Researcher: The binder covers a surface of helices, strands and connecting loops on a bacterial thioredoxin.

The target sequence is: MSQAVKPLKTQDFETEVLNNSKPVLLDFWAPWCGPCRMAKPILEQAAATFGDTVEVRTVNVDEEPALARAFGVQSIPTMVLMKDGKPIDAWVGVQPYDALVKRVESKAGLPPRVLRLN

The starting binder, a nanobody, is: QVQLVETGGGLVQPGGSLRLSCTASGFTVEDFMMNWVRQAPGKGLEWLSLIIDPESIKSYADSVKGRFTISRDNAKNTLYLQMNSLQPDDTAVYFCARAFIPIDDSGGGPRDHWGQGTQVTVSS

A model of the two together, with the target as the first chain:
């Protein structure tokens, strides 16, 4: 479960995000951010639900300031959904699990998770 | 005050080339992900390319890969799009955009910092 949500370093962004055939959900966060820590178990649950269809990666803004700056991140948590080498959605703040999953599946053009459970 | 001004559009014959420029003021283009998008007549916005620091990492839509090249000149605070092998389907208004975060009212970064666009028409 914890390996389903993996940190991302700036040097790996091209190969692991831009060149990824799957959608990638980025979580811009920091250890000092209380709401970010509250979001983490929700992200872990969502990553488990996504399985192989969406990758979930975290970007620590203290360790990756250039990447956070490039995305114009001004407050955290900020989520950015990447697909086909570009950002396709973004939002600020903690989302409940159901809302998070529904938003990601809708924007990424994935079938609802019920249809994938055989 | 953030401003983006696109220039370099025009009329070109099929197979021709054109270089678009996007001059920024109020911010440093090197610090942000920069994008080119276009809108053809009667169609929605189509993302074309991005460039992102630190190593000038570039990404392209399949429709333009191999024909278009994004670049920037940090000393001039200017973003470029070199367009080769232009076809009639490339006819559109072309926009540059800073830290492109799309479609709805989500946060994340500076939003809707777009230029007014420059028209590219590919016709014989």
């Amino acid at each position: 479960m914890s390996q389903a949500v993996k940190p991302l370093k700036t040097q790996d962004f091209e190969t692991e995000v831009l060149n990824n055939s799957k959608p990638v959900l980025l979580d811009f966060w920091a250890p000092w951010c209380g709401p970010c820590r509250m979001a983490k178990p929700i992200l872990e649950q969502a990553a488990a639900t996504f399985g192989d269809t969406v990758e979930v990666r975290t970007v620590n803004v203290d360790e990756e300031p250039a990447l956070a700056r490039a995305f114009g991140v001004q407050s955290i948590p900020t989520m950015v959904l990447m697909k086909d080498g570009k950002p396709i959605d973004a939002w600020v703040g903690v989302q409940p699990y159901d809302a998070l999953v529904k938003r990601v599946e809708s924007k990424a053009g994935l079938p609802p998770r019920v249809l994938r459970l055989n | 005050q953030v401003q983006l001004v696109e220039t370099g559009g025009g009329l070109v014959q099929p197979g021709g080339s054109l270089r678009l420029s996007c001059t920024a003021s109020g911010f440093t283009v090197e610090d942000f992900m920069m994008n080119w998008v276009r809108q053809a007549p009667g169609k929605g916005l189509e993302w074309l390319s991005l460039i992102i620091d630190p190593e000038s990492i570039k990404s392209y839509a399949d429709s333009v890969k191999g024909r278009f090249t994004i670049s920037r000149d940090n000393a001039k605070n200017t973003l470029y799009l070199q367009m080769n092998s232009l076809q009639p389907d490339d006819t559109a208004v072309y926009f540059c955009a800073r830290a492109f975060i799309p479609i709805d009212d989500s946060g994340g970064g500076p939003r809707d910092h777009w230029g007014q666009g420059t028209q590219v028409t590919v016709s014989s």

How should I read the results?

Modeller: The structures and every effect on binding are computed predictions, not measurements. Numbering runs sequentially along each chain, without an antibody scheme. Substitutions are always in the binder, and each variant is compared with the template, the best design so far.

Researcher: What happens with Ile52→Tyr, Ser59→Leu and Ile103→Leu?

Modeller: In CDR2, Ile52 rests against target Phe13, and Ser59 hydrogen-bonds to the backbone of target Gly85. Ile103 in CDR3 has no steady partner. Predicted binding is much weaker, with no reliable pose. Leucine cannot make serine's side-chain hydrogen bond, and tyrosine may be too bulky, but their effects are inseparable here.

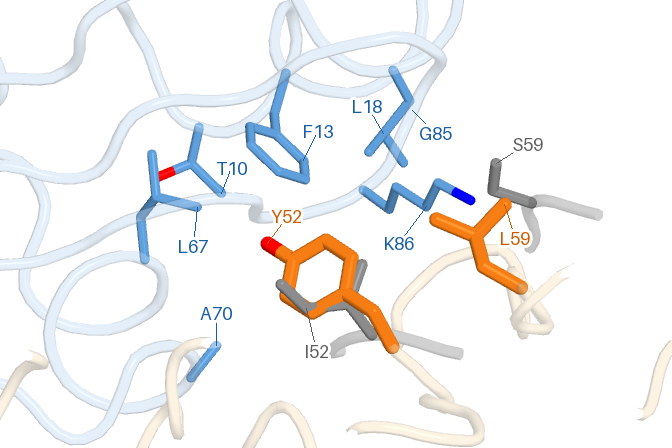
Ile52→Tyr and Ser59→Leu, with old side chains gray, new ones orange, and target residues, including Phe13 and Gly85, blue. Only one of the repeated predictions is pictured each time, with dashes for its possible hydrogen bonds; some don't hold up in repeat predictions, and the text doesn't count them.

Researcher: And Phe32→Tyr with Pro102→Gly?

Modeller: Phe32 in CDR1 grazes target Arg69, Ala70 and Gly72, while Pro102 in CDR3 lies against target Ile88 and Asp89. Predicted binding is about the same. In a shifted pose, Tyr32 settles on target Gly72, and Gly102 loses proline's contacts.

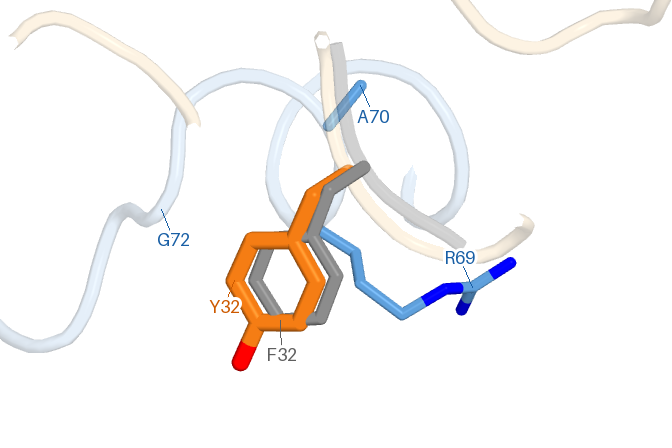
Phe32→Tyr beside target Arg69, Ala70 and Gly72.

Researcher: What if Pro102→Gly comes with Asp105→Gly?

Modeller: Pro102 has those same partners, and Asp105, also in CDR3, has none. Again, predicted binding hardly changes. Neither glycine holds a contact, which suggests the proline's packing is dispensable.

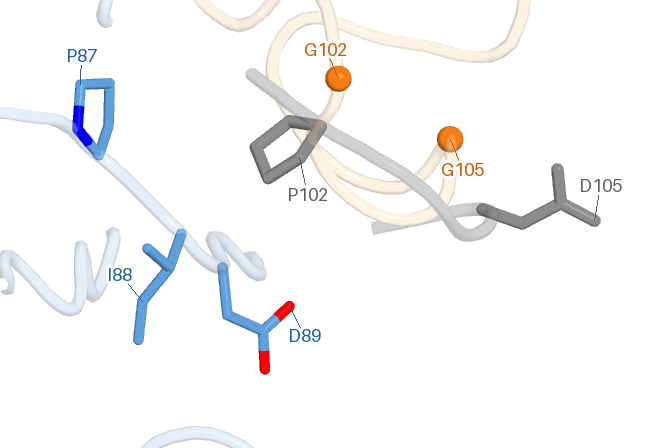
Pro102→Gly and Asp105→Gly with target Pro87, Ile88 and Asp89.

Researcher: How about Met33→Leu, Ala99→Phe and Pro102→Gly?

Modeller: Met33 in CDR1 shares a backbone hydrogen bond with target Ala70 and touches target Phe71 and Pro87. Ala99 in CDR3 only brushes target Ala70, Phe71 and Gly72; Pro102 is as before. Predicted binding is stronger, making this the template. The pose shifts, Leu33 keeps methionine's contacts, and Phe99 joins it on target Phe71 and Pro87. Binder Phe100 and Ile101 reach target Gln74 and Thr78, respectively. Fuller coverage of the hydrophobic patch probably helps, though no substitution is isolated.

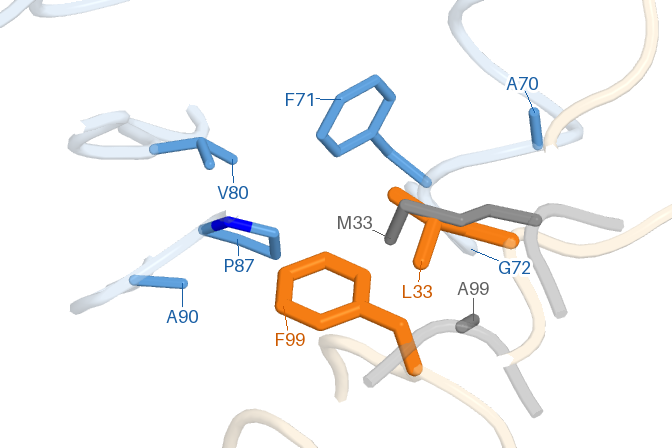
Met33→Leu and Ala99→Phe near target Ala70, Phe71 and Pro87.

Researcher: What do Leu33→Phe and Arg111→Val do?

Modeller: Leu33 sits on that patch, whereas Arg111 in CDR3 has no stable contact. The variant is predicted to bind much more weakly and has no dependable pose. A second ring beside binder Phe99 may overcrowd the patch.

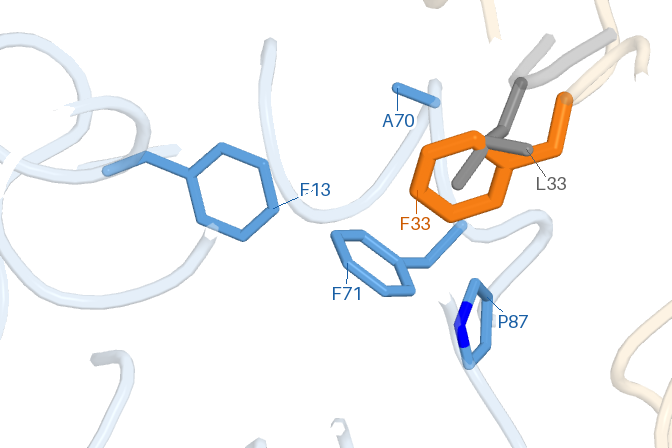
Leu33→Phe with target Phe13, Ala70, Phe71 and Pro87.

Researcher: And Leu33→Val alone?

Modeller: Leucine spans target Phe71 and Pro87. With valine, predicted binding is weaker. The backbone bond survives, and Val33 touches target Ala70 and Phe71 but misses Pro87, so its shorter reach seems costly in this template.

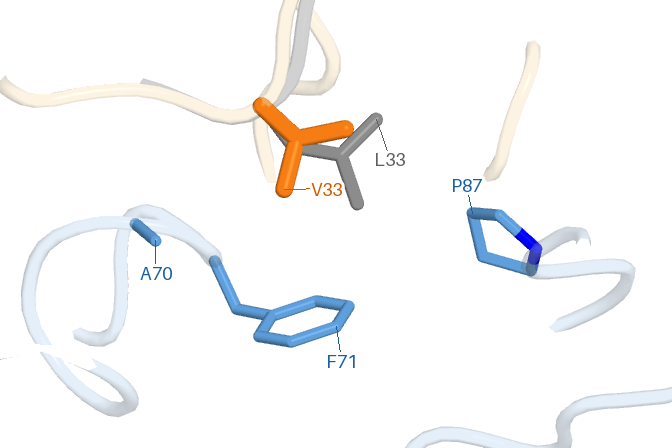
Leu33→Val beside target Ala70, Phe71 and Pro87.

Researcher: What about Pro54→Leu, Ile57→Arg and Phe100→Leu?

Modeller: Pro54 and Ile57 in CDR2 contact target Thr10 and Glu14, respectively, and Phe100 meets target Gln74. Predicted binding becomes much weaker. Arg57 forms a salt bridge with target Glu14, but the pose moves, Leu100 leaves target Gln74, and binder Leu33 loses target Pro87. The new charge pair apparently cannot offset the disturbed packing.

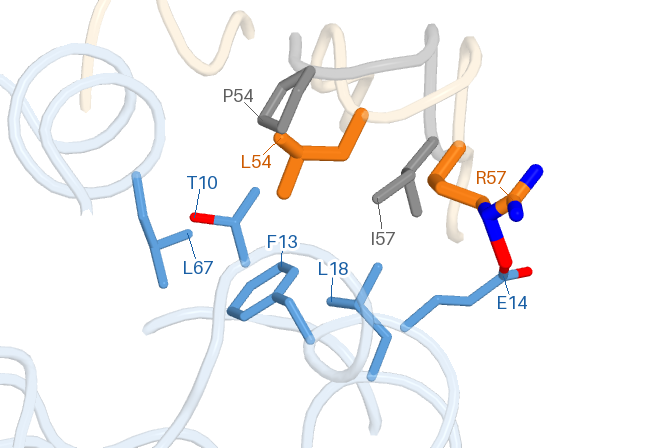
Ile57→Arg and Pro54→Leu near target Thr10, Phe13 and Glu14.

Researcher: What does Asp53→Gly do?

Modeller: Asp53 in CDR2 lightly touches target Ala66 and Ala70. Stronger binding is predicted, and this becomes the template. Gly53 has no steady contact, and the shifted pose even loses binder Asp31's salt bridge to target Arg69. The contacts do not explain the gain.

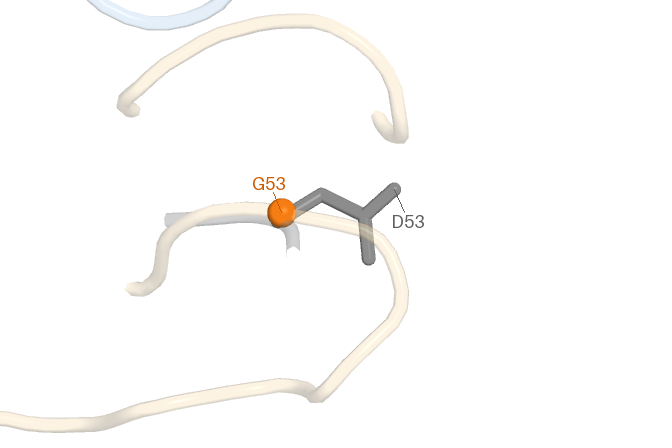
Asp53→Gly, with no target residue near enough to draw.

Researcher: And Ile57→Leu with Gly108→Asp?

Modeller: Ile57 leans on target Glu14, while Gly108 in CDR3 has no regular partner. Predicted binding is stronger, so both carry forward. Leu57 meets target Phe13, Asp108 skims target Ala90 and Trp91, binder Ile52 gains target Leu18, and binder Asp31 recovers its salt bridge. Better hydrophobic packing is plausible, but either substitution could be responsible.

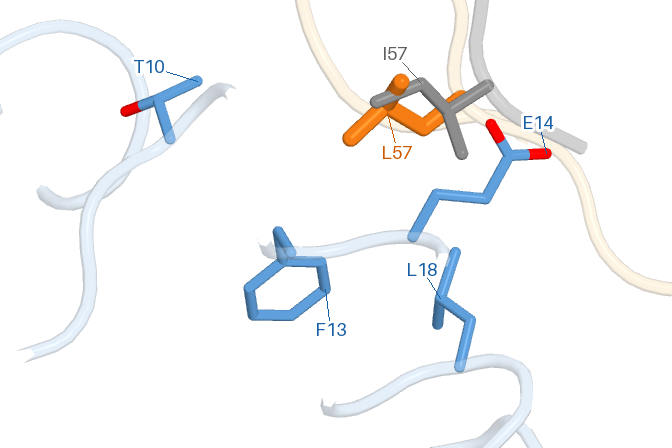
Ile57→Leu with target Thr10, Phe13, Glu14 and Leu18.

Researcher: How do Asp31→Met and Leu50→Tyr fare?

Modeller: Asp31 in CDR1 has that salt bridge and a backbone bond to target Ala70. Leu50 in CDR2 lies against target Lys86. Predicted binding is much weaker, and the pose is uncertain. Losing the charge, crowding the lysine, or both could explain it.

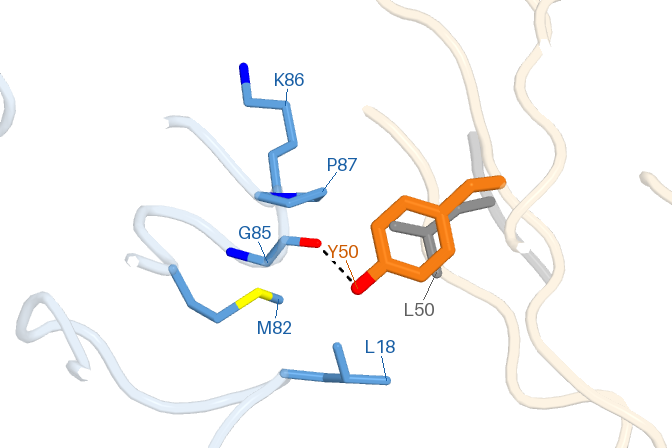
Leu50→Tyr near target Leu18, Gly85 and Lys86.

Researcher: What about Leu33→Val paired with Phe100→Val?

Modeller: Leu33 still spans target Phe71 and Pro87, but Phe100 now lacks a steady contact. Predicted binding is essentially unchanged. Val33 again misses target Pro87, and Val100 finds no partner. The cost of shortening Leu33 therefore seems to depend on the template or the accompanying substitution.

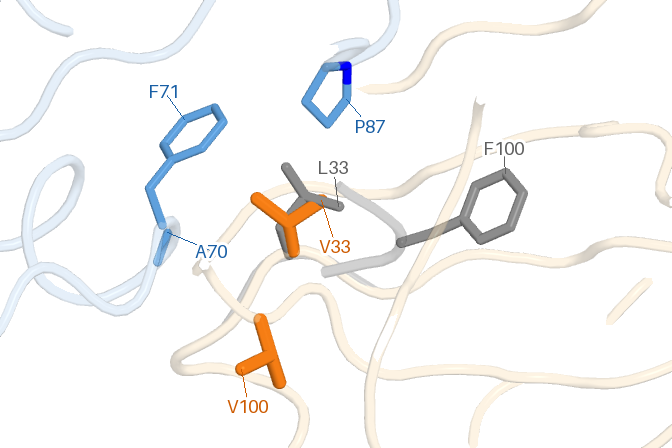
Leu33→Val and Phe100→Val with target Ala70, Phe71 and Pro87.

Researcher: And Gly53→Arg with Phe99→Tyr?

Modeller: Gly53 just reaches target Ala70, and Phe99 rests on target Phe71. The prediction is much weaker binding. Arg53 holds no contact, Tyr99 touches target Phe71 and Gly72, and the altered pose loses CDR2 contacts with target Thr10, Phe13 and Leu18. Either arginine's bulk or the added hydroxyl might displace the binder.

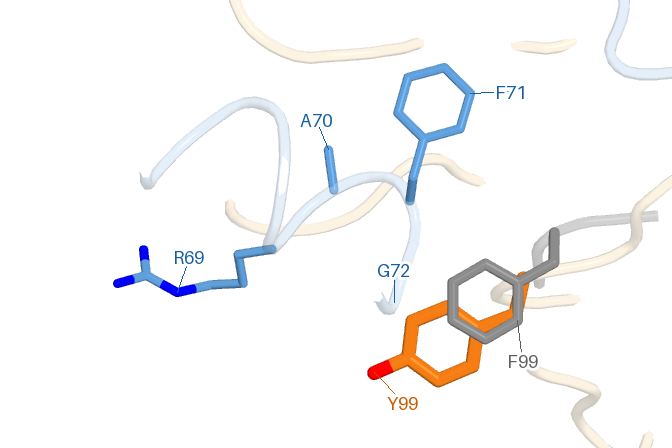
Phe99→Tyr beside target Arg69, Ala70, Phe71 and Gly72.

Researcher: What happens with Lys58→Trp?

Modeller: Lys58 in CDR2 grazes target Glu14 and Leu18. Predicted binding is much weaker. Trp58 only brushes target Leu18. Lost attraction to the glutamate might contribute, but such faint contacts do not explain so large an effect.

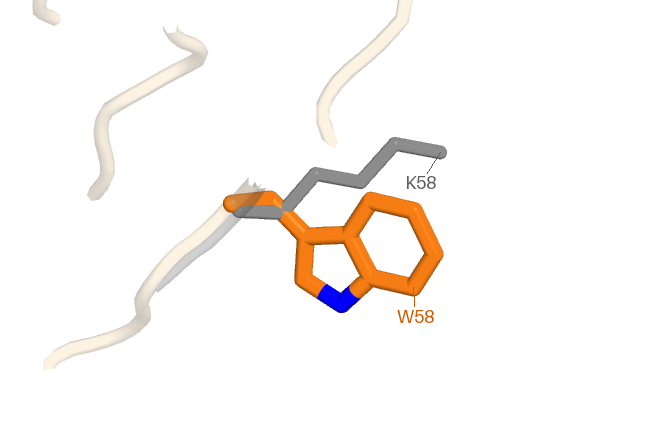
Lys58→Trp, with no target residue within drawing range.

Researcher: How about Phe32→Tyr with Pro110→Leu?

Modeller: Phe32 skims target Arg69 and Ala70, and Pro110 in CDR3 sits on target Ala90. Predicted binding is stronger, giving a new template. The pose shifts, and Leu110 extends along target Pro87, Ile88, Asp89 and Ala90, while Tyr32 stays peripheral. Leucine's broader coverage of the strand is the likelier cause, though it is not isolated.

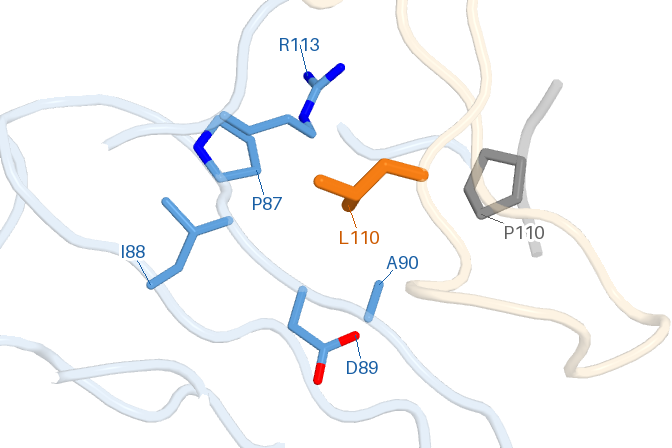
Pro110→Leu near target Pro87 through Ala90, with the old binder laid onto the new pose.

Researcher: And Leu50→Asp with Lys58→Asn?

Modeller: Leu50 now contacts target Leu18 and Lys86, and Lys58 remains near target Glu14 and Leu18. Much weaker binding is predicted, without a trustworthy pose. Aspartate might seem to suit a lysine, but this spot may need nonpolar packing. Replacing Lys58 could also account for the loss.

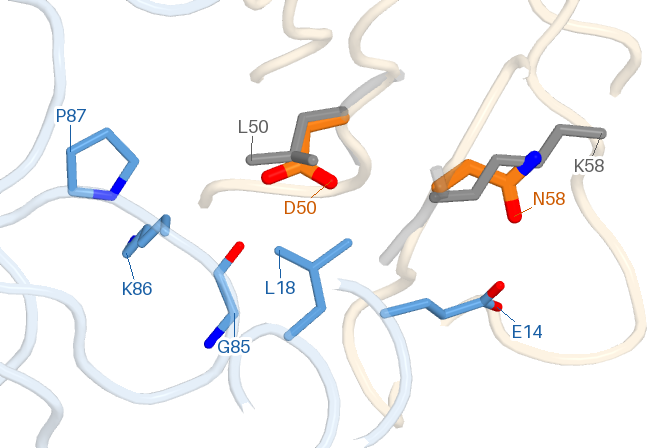
Leu50→Asp and Lys58→Asn with target Glu14, Leu18 and Lys86.

Researcher: What does Asp108→Asn do?

Modeller: Asp108 lightly touches target Ile88, Asp89, Ala90, Arg103 and Lys107. Predicted binding is weaker. Asn108 has no lasting contact, and binder Leu50 and Pro54 lose target Leu18 and Ala66, respectively. Since the side chains are similar in size, attraction to the two basic residues probably matters.

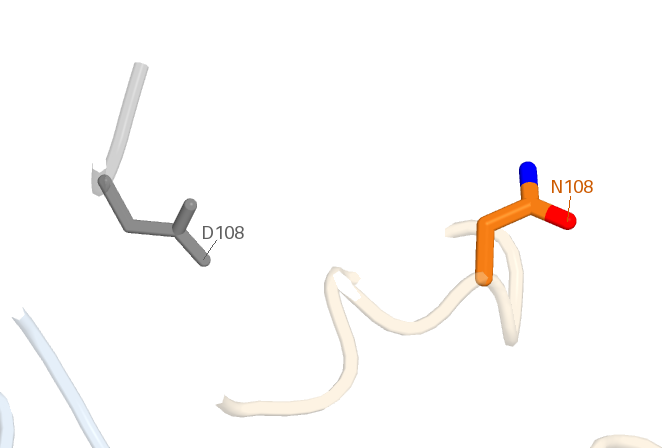
Asp108→Asn, with the old binder laid onto the new pose and no target residue close enough to show.

Researcher: What about Glu30→Arg, Ser56→Ala, Ile101→Val and Asp112→Ser?

Modeller: Ile101 in CDR3 touches target Ala90; the others, one in each CDR, have no steady partners. Predicted binding is stronger, and all four enter the template. Val101 makes backbone hydrogen bonds with target Gly72 and Gln74 and nestles against target Thr78 and Ala90, while the other three stay unengaged. A smaller side chain may let the backbone approach, though the credit cannot be assigned.

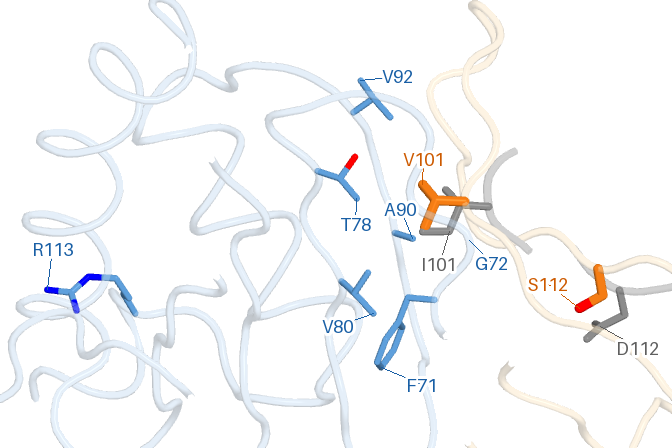
Ile101→Val and Asp112→Ser with target Gly72, Thr78 and Ala90.

Researcher: And Ile52→Tyr with Phe100→Lys?

Modeller: Ile52 fits among target Phe13, Ala70 and Phe71, while Phe100 grazes target Phe71, Gly72 and Gln74. Predicted binding is much weaker, with no convincing pose. Both variants containing Tyr52 behave this way, suggesting limited room, although neither changes it alone.

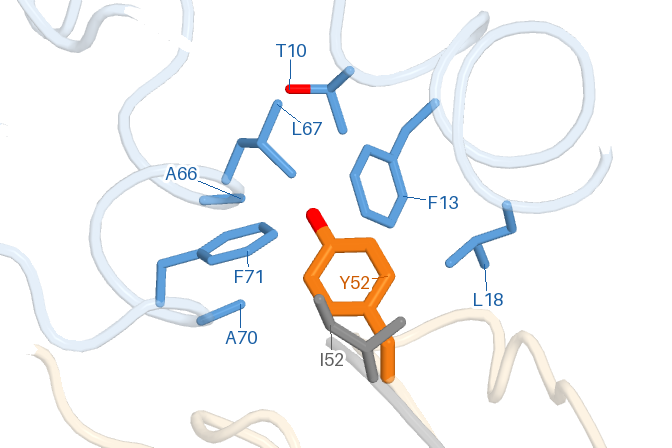
Ile52→Tyr among target Phe13, Leu18, Ala70 and Phe71.

Researcher: Which design is best overall?

Modeller: The template that adds Arg30, Ala56, Val101 and Ser112. It also carries Tyr32, Leu33, Gly53, Leu57, Phe99, Gly102, Asp108 and Leu110. Its interface is confidently modelled, and predicted binding is much stronger than at the start.

Its sequence is: QVQLVETGGGLVQPGGSLRLSCTASGFTVRDYLMNWVRQAPGKGLEWLSLIIGPEALKSYADSVKGRFTISRDNAKNTLYLQMNSLQPDDTAVYFCARFFVGIDDSGDGLRSHWGQGTQVTVSS

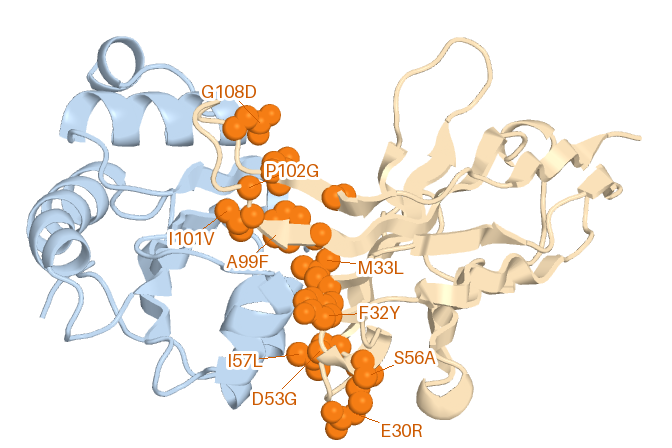
The final complex, with the target pale blue, the binder pale orange, and side chains that differ from the start as orange spheres.

Researcher: So what does this target want from a binder?

Modeller: The predictions favor fitted hydrophobic side chains: binder Leu33 and Phe99 on target Phe71 and Pro87, binder Ile52 and Leu57 around target Phe13, binder Trp47 and Leu50 against target Lys86, and binder Leu110 along target Pro87 to Asp89. Hydrogen bonds frame this packing, linking binder Asp31 and Leu33 to target Ala70, binder Ser59 to target Gly85, the compact binder Val101 to target Gly72 and Gln74, and binder Gly109 to target Ala90.

On the binder, they also favor glycine at 53, keeping lysine at 58, and aspartate over asparagine at 108, despite nearby target Asp89. They disfavor tryptophan at 58 and, on evidence from combined substitutions only, aromatic rings at 33, 50 and 52 or a negative charge at 50.